Interviewer: A lone tyrosine sits among the helical residues of this site on a DsrE family protein from Ferroglobus. The target is: MKNVSVIFHSGSYDRVHHGLSIALSALLMGGKAKLYFTHASLKYVKKGVKPSEKIVVEGDEYYAERYVSSVEEGHVEKLEEMIRYCKEVGAEIYACPASMAMLNISRDELIDEVDEVIGLSDFINRSKDFDLIFI

The starting nanobody is: QVQLQESGGGLVQAGGSLRLSCAASRSILIFEFLNWYRQPPGMQRELVATITRDGSTNYADSVKGRFTISRDRARNTVYLQMNSLKPEDTGVYYCNANGFIKGIEYELNYWGQGTQVTVSS

Predicted starting complex, target first:
Amino acid sequence: MKNVSVIFHSGSYDRVHHGLSIALSALLMGGKAKLYFTHASLKYVKKGVKPSEKIVVEGDEYYAERYVSSVEEGHVEKLEEMIRYCKEVGAEIYACPASMAMLNISRDELIDEVDEVIGLSDFINRSKDFDLIFI
Amino acid sequence: QVQLQESGGGLVQAGGSLRLSCAASRSILIFEFLNWYRQPPGMQRELVATITRDGSTNYADSVKGRFTISRDRARNTVYLQMNSLKPEDTGVYYCNANGFIKGIEYELNYWGQGTQVTVSS
């Protein structure tokens, strides 16, 4: 795995978790990862209630129930820990200002792991020669 | 990839002290276990001390009360404070970091190159 850039759009816990899993895997195999939080995914980089304390999963009811149980039973790393691991292993983490404005989120409400607030074109430009993943 | 580099070894008189350092190229907090091993001359490598992610420590009986493992998250460094050193503490000391990340099923297992500790009578 070389270098990945992940654009997060989804507000579904399981989708964002999996995007973080992809990024962390790339980092652990010696690659680089850039993470860009937009739209509904911004809630996962806000200060306040930890994502694992209010798990929202899109999909059929059975799947959602099984997923939540799996997280609560400790079978999978918590999303907030995945963000921390990514950051600790060298991920660059960015947030979209247009999405922040839409959701009335200020810079000081973002978790410390967020490095910069940058526009999409800037993120795309920084992602030259990266594999771009939309989630 | 995480790389580990030990330092702080050397020649010391019995009863003396040394502090070993293990610098990691990336964050050490993703590991479930951070360990020091040693290999005495002509012998197999043996576990000396462990610190877990939650900060719990464990020691080989031969070093309890004399050695202390610790870590500095900001510097990505693991330490082994060795006091009251004895000739039988002589050997190559290795840093090891390992663990398993659930959900991506990724096995972590990294070793340093080792640092020589020699305790003279």

How do they meet?

Designer: All structures and outcomes here come from computation, not experiment. Numbering runs sequentially along each chain. The binder's CDR1 lies against target E88 and V89, and R53 in CDR2 hydrogen-bonds to that tyrosine, Y85. CDR3 covers target L24, L28 and M29 and reaches the loop around H75.

Interviewer: With this as our template, will R26N/L29I/I101T engage the target more strongly?

Designer: No, less strongly, by prediction. The template's R26, L29 and I101 touch target V89, E88 and L24 respectively. The variant has no reliable placement, so the cause is unclear.

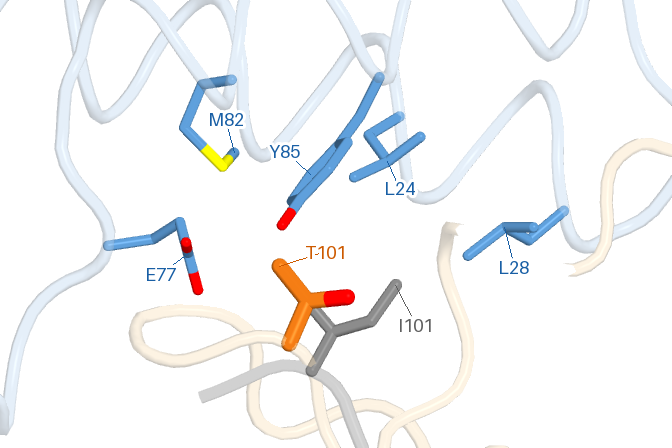
I101T near target L24, L28 and Y85, with the old side chain gray, the new orange and target residues blue. These views use one predicted model apiece and draw its polar contacts as dashes; a bond that most other predictions lack is treated as absent in the text.

Interviewer: Would S27A disrupt binding?

Designer: No, modelled binding looks undisturbed. This CDR1 position loses its hydrogen bond to target E88 but still touches it, while binder L29 gains contact with target R84. The hydroxyl seems dispensable. The template stays.

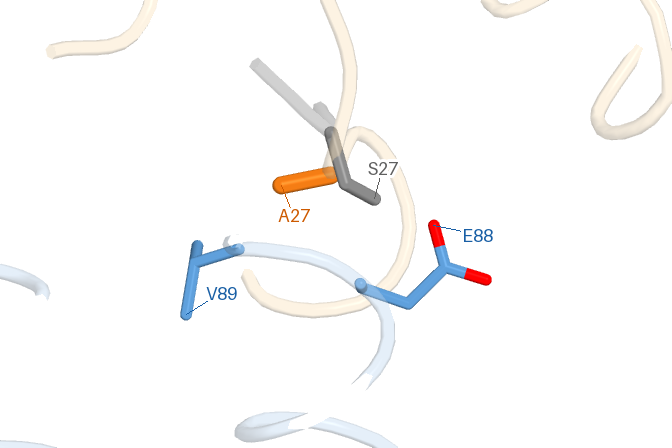
S27A beside target E88 and V89.

Interviewer: I101N/I104F/Y106F would impair recognition. True?

Designer: True, predicted recognition is impaired, and no clear pose emerges. These CDR3 positions cover target S21, L24, L28 and M29 in the template. Added polarity at 101, bulk at 104 or the missing hydroxyl at 106 could each contribute.

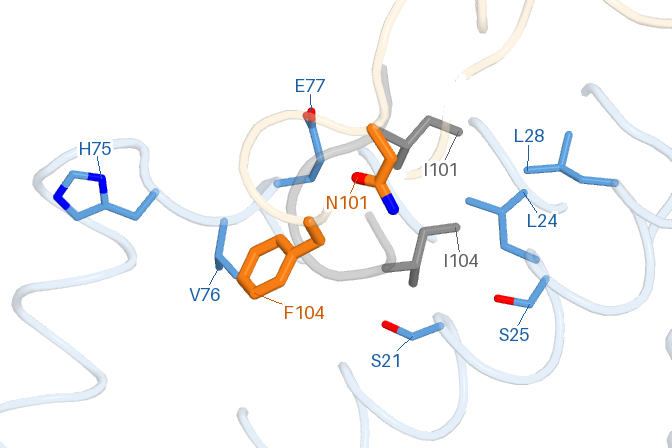
I104F and I101N laid onto the template's pose, near target S21, L24 and L28.

Interviewer: Would an I101F/G103F/E105G variant lose its grip?

Designer: No, its computed grip tightens, and it becomes the template. F101 extends from target L24 to L28 and Y85, a surface suited to an aromatic ring. Where glycine only grazed the loop, F103 meets target H17, H18, S21 and V76, and its backbone hydrogen-bonds to E77. Position 105 makes no lasting contact either way. No edit can take sole credit.

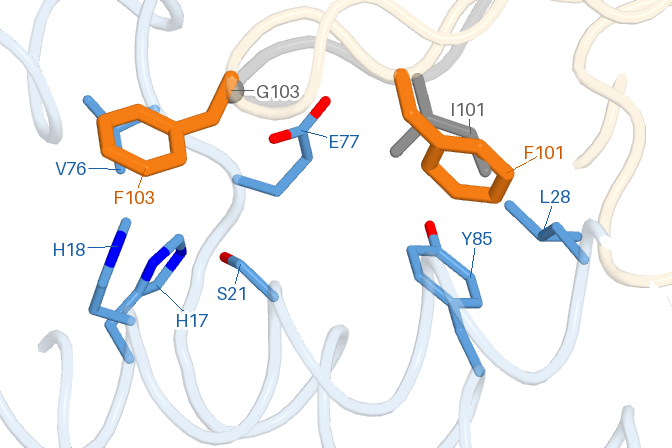
G103F and I101F among target H17, S21, L28, V76 and Y85.

Interviewer: Will S27N let the binder engage more strongly?

Designer: No, less strongly in the model. Asparagine touches target E88 without serine's hydrogen bond. Alanine loses that bond harmlessly on the earlier template, so the contacts don't explain this.

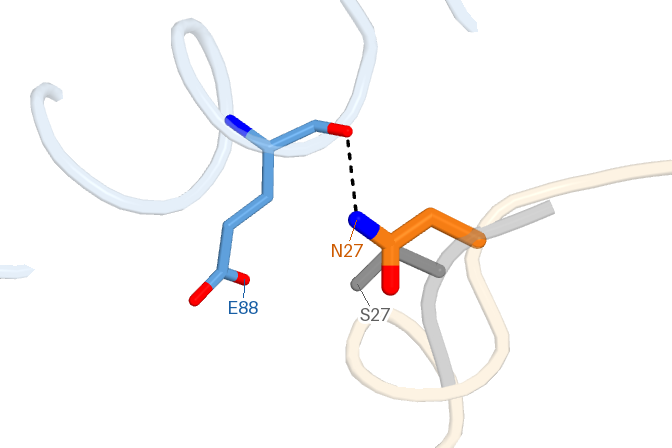
S27N beside target E88.

Interviewer: Would L29I/F101E/Y106D disrupt binding?

Designer: Yes, predicted binding is severely disrupted, with no dependable pose. Carboxylates replace two rings that cover target L24, L28, M29 and Y85, and burying charge there is probably costly.

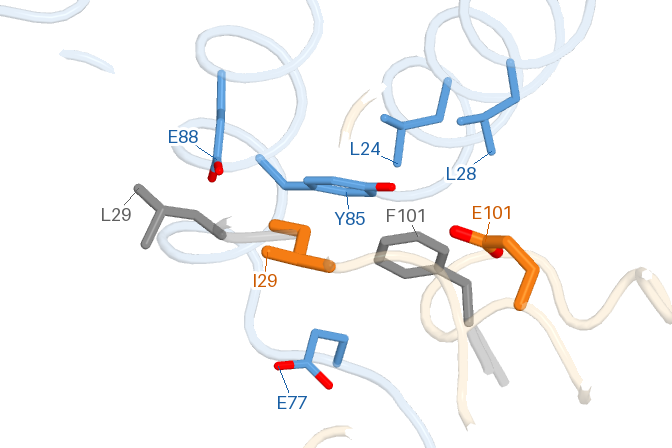
F101E and L29I with target L24, L28, Y85 and E88.

Interviewer: R53K/F101E/F103Y would impair recognition. True?

Designer: True, and the predicted loss is large. Binder R53 and F101 both contact target Y85 in the template. The variant cannot be placed reliably, but charge at 101 is again a suspect.

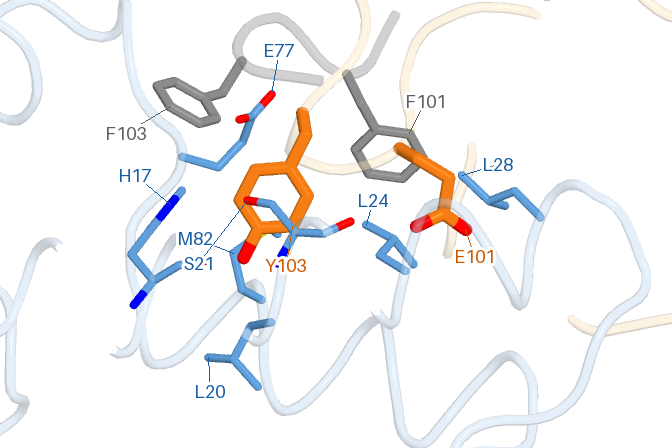
F103Y and F101E laid onto the template's pose, near target H17, S21, L24 and L28.

Interviewer: With L29R/F101R/K102H, would the binder lose grip?

Designer: Yes, its expected grip loosens greatly, and its pose is uncertain. Positive charge at 101 may suit the target's leucines no better than negative, though the other edits could disturb contacts with target E88 and G74.

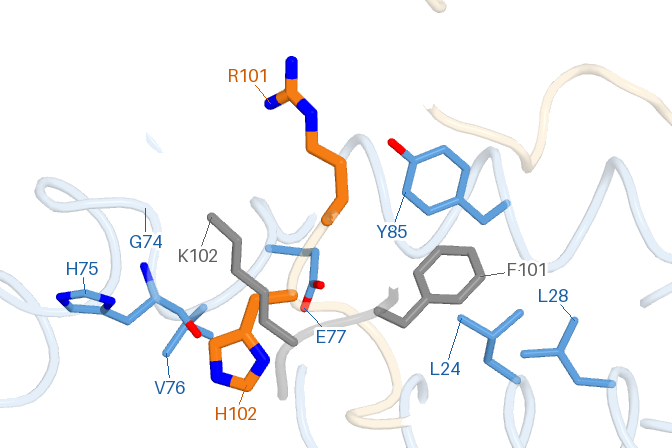
F101R and K102H laid onto the template's pose, near target L24, G74, E77 and Y85.

Interviewer: Will K102L alone strengthen engagement?

Designer: No, predicted engagement weakens. Leucine keeps the binder's backbone bond to target E77 but cannot replace lysine's hydrogen bond to the target G74 backbone, which probably matters. Binder R53 also loses packing against target Y85, while binder R26 gains contacts with target L27 and V89.

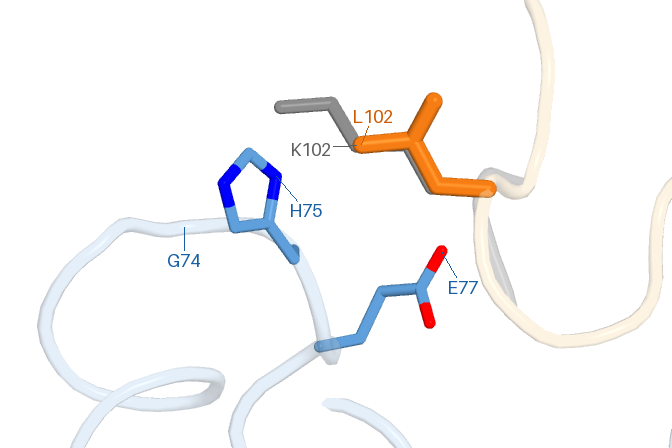
K102L beside target G74, H75 and E77.

Interviewer: Would F103A disrupt binding?

Designer: No, it enhances modelled binding and joins the template. Alanine gives up target H17, H18 and S21, keeps V76 and the backbone bond to E77, and gains M82. A small side chain may let CDR3 settle more comfortably.

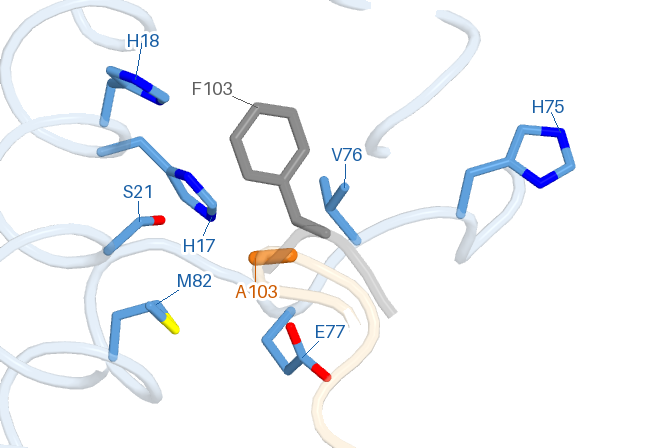
F103A among target H17, V76, E77 and M82.

Interviewer: L29F/R53G/A103E would impair recognition. True?

Designer: True, computed recognition falls sharply, leaving no trustworthy pose. Glycine removes the side chain that bonds to target Y85, and glutamate would put charge near target V76, M82 and acidic E77. Either might hurt.

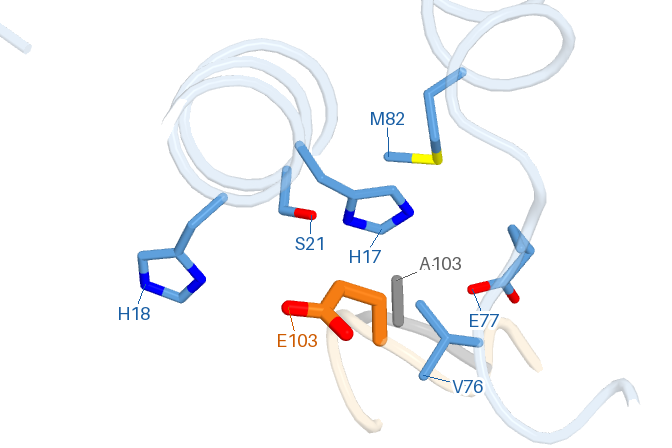
A103E near target V76, E77 and M82.

Interviewer: Would F100A/F101W/I104V loosen the grip?

Designer: Yes, the predicted grip loosens greatly. Position 100 still just brushes target E77. W101 keeps phenylalanine's partners and adds target E77, while V104 keeps target S21 but trades L24 for S25. Crowding at 101 or lost leucine packing at 104 could be responsible.

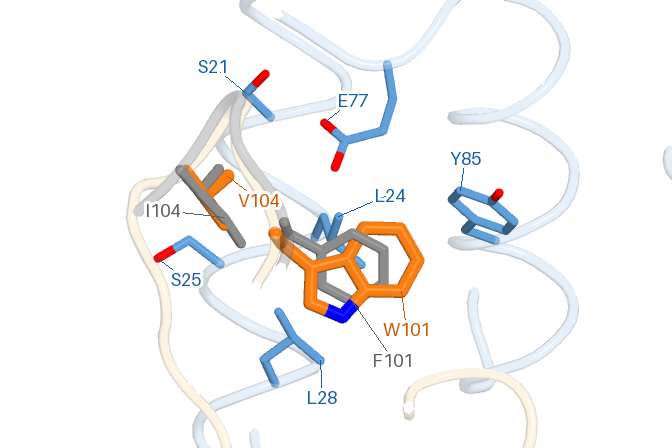
F101W and I104V with target S21, L24, S25 and Y85.

Interviewer: Will S27T/F100L/F101Y engage more strongly?

Designer: No, less strongly, as computed. T27 loses the hydrogen bond and scarcely reaches target E88, while positions 100 and 101 keep their partners. Binder Y106 loses its bond to the target L28 backbone, perhaps reflecting a shift in CDR3.

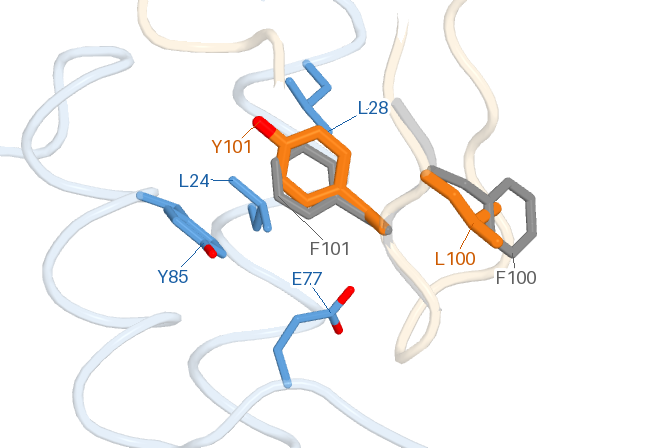
F101Y and F100L near target L24, L28, E77 and Y85.

Interviewer: Would R26I/A103I/Y106Q disrupt binding?

Designer: Yes, severely, in the prediction. I26 lets go of target V89, and Q106 touches target L28 without bonding to its backbone. I103 adds target H17 and S21, but extra contact there need not help, as phenylalanine shows.

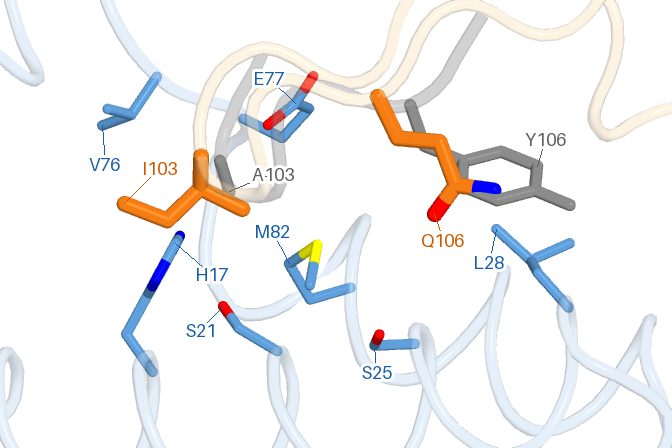
A103I and Y106Q among target H17, S21, L28 and V76.

Interviewer: L29R/A103F/Y106E would impair recognition. True?

Designer: True, modelled recognition is far poorer, despite a salt bridge from R29 to target E88. A103F undoes a favorable edit, losing target M82, and E106 leaves target L28 altogether. Losing the tyrosine plausibly adds to the cost.

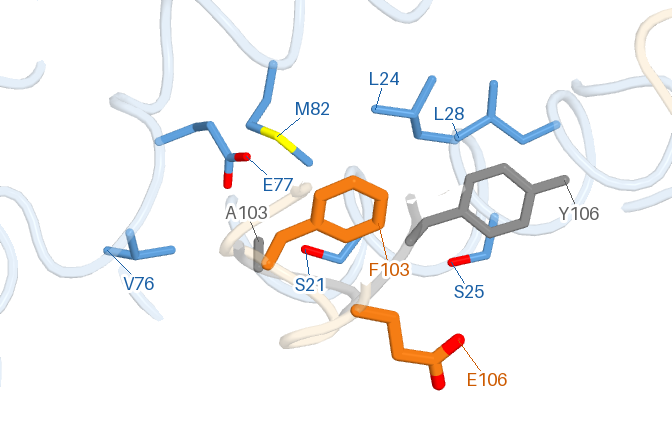
A103F and Y106E near target L28, V76 and M82.

Interviewer: Would an S27Y/I28L/L29N variant lose grip?

Designer: No, its predicted grip tightens, making it the template. Y27 moves from target E88 to V89, N29 only skims E88, and binder position 28 still has no stable contact. Binder I30 gains target Y85 and E88, F101 gains target E77, and A103 loses target M82. CDR1 may be reseating as a whole.

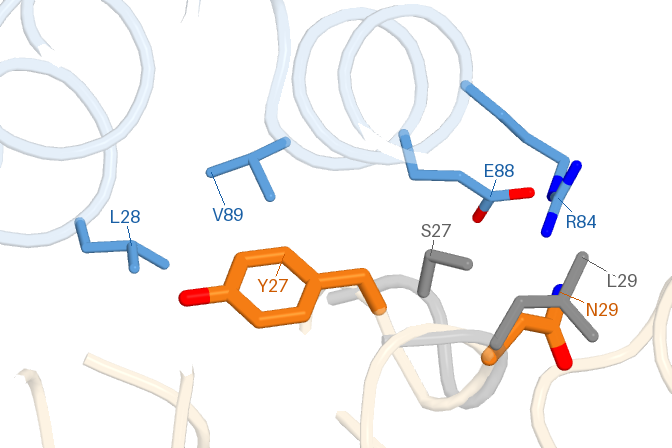
S27Y and L29N beside target R84, E88 and V89.

Interviewer: Will I104Y let it engage more strongly?

Designer: No, far less strongly by prediction, with no convincing pose. Isoleucine fits against target S21 and L24, where tyrosine is probably too bulky.

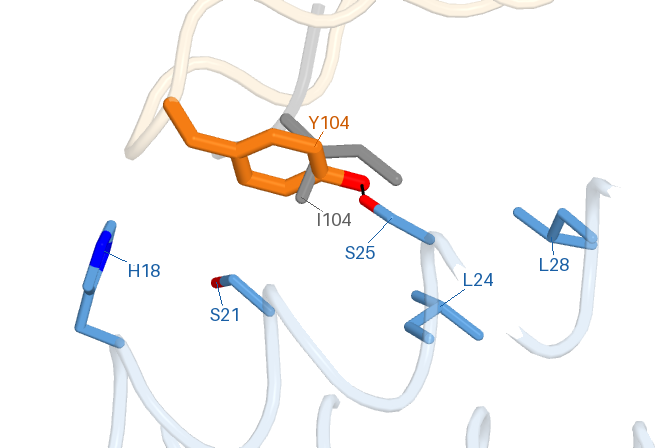
I104Y near target S21, L24 and S25.

Interviewer: Which design is best overall?

Designer: The one carrying S27Y/I28L/L29N/I101F/G103A/E105G. Its predicted binding is far better than the start's, with moderate confidence in the interface. Its sequence is: QVQLQESGGGLVQAGGSLRLSCAASRYLNIFEFLNWYRQPPGMQRELVATITRDGSTNYADSVKGRFTISRDRARNTVYLQMNSLKPEDTGVYYCNANGFFKAIGYELNYWGQGTQVTVSS

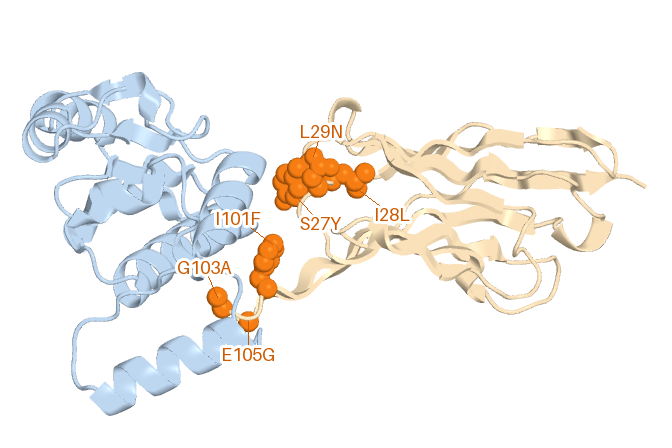
The final complex, with the target pale blue, the binder pale orange and side chains differing from the start as orange spheres.

Interviewer: What does this target want from a binder?

Designer: The predictions favor a closely fitted, largely hydrophobic CDR3: phenylalanine at 101 against target L24, L28 and Y85, lysine at 102 bonding to the target G74 backbone, alanine at 103 beside target V76, isoleucine at 104 against target S21 and L24, and tyrosine at 106 over target L28 and M29. Single edits support the choices at 102, 103 and 104; the others rest on combinations.

Alongside that, they favor keeping R53 bonded to target Y85, with R26, Y27 and I30 gathered around target V89. They disfavor leucine at 102, phenylalanine in place of alanine at 103 and tyrosine at 104, as well as designs that put charge at 101, 103 or 106.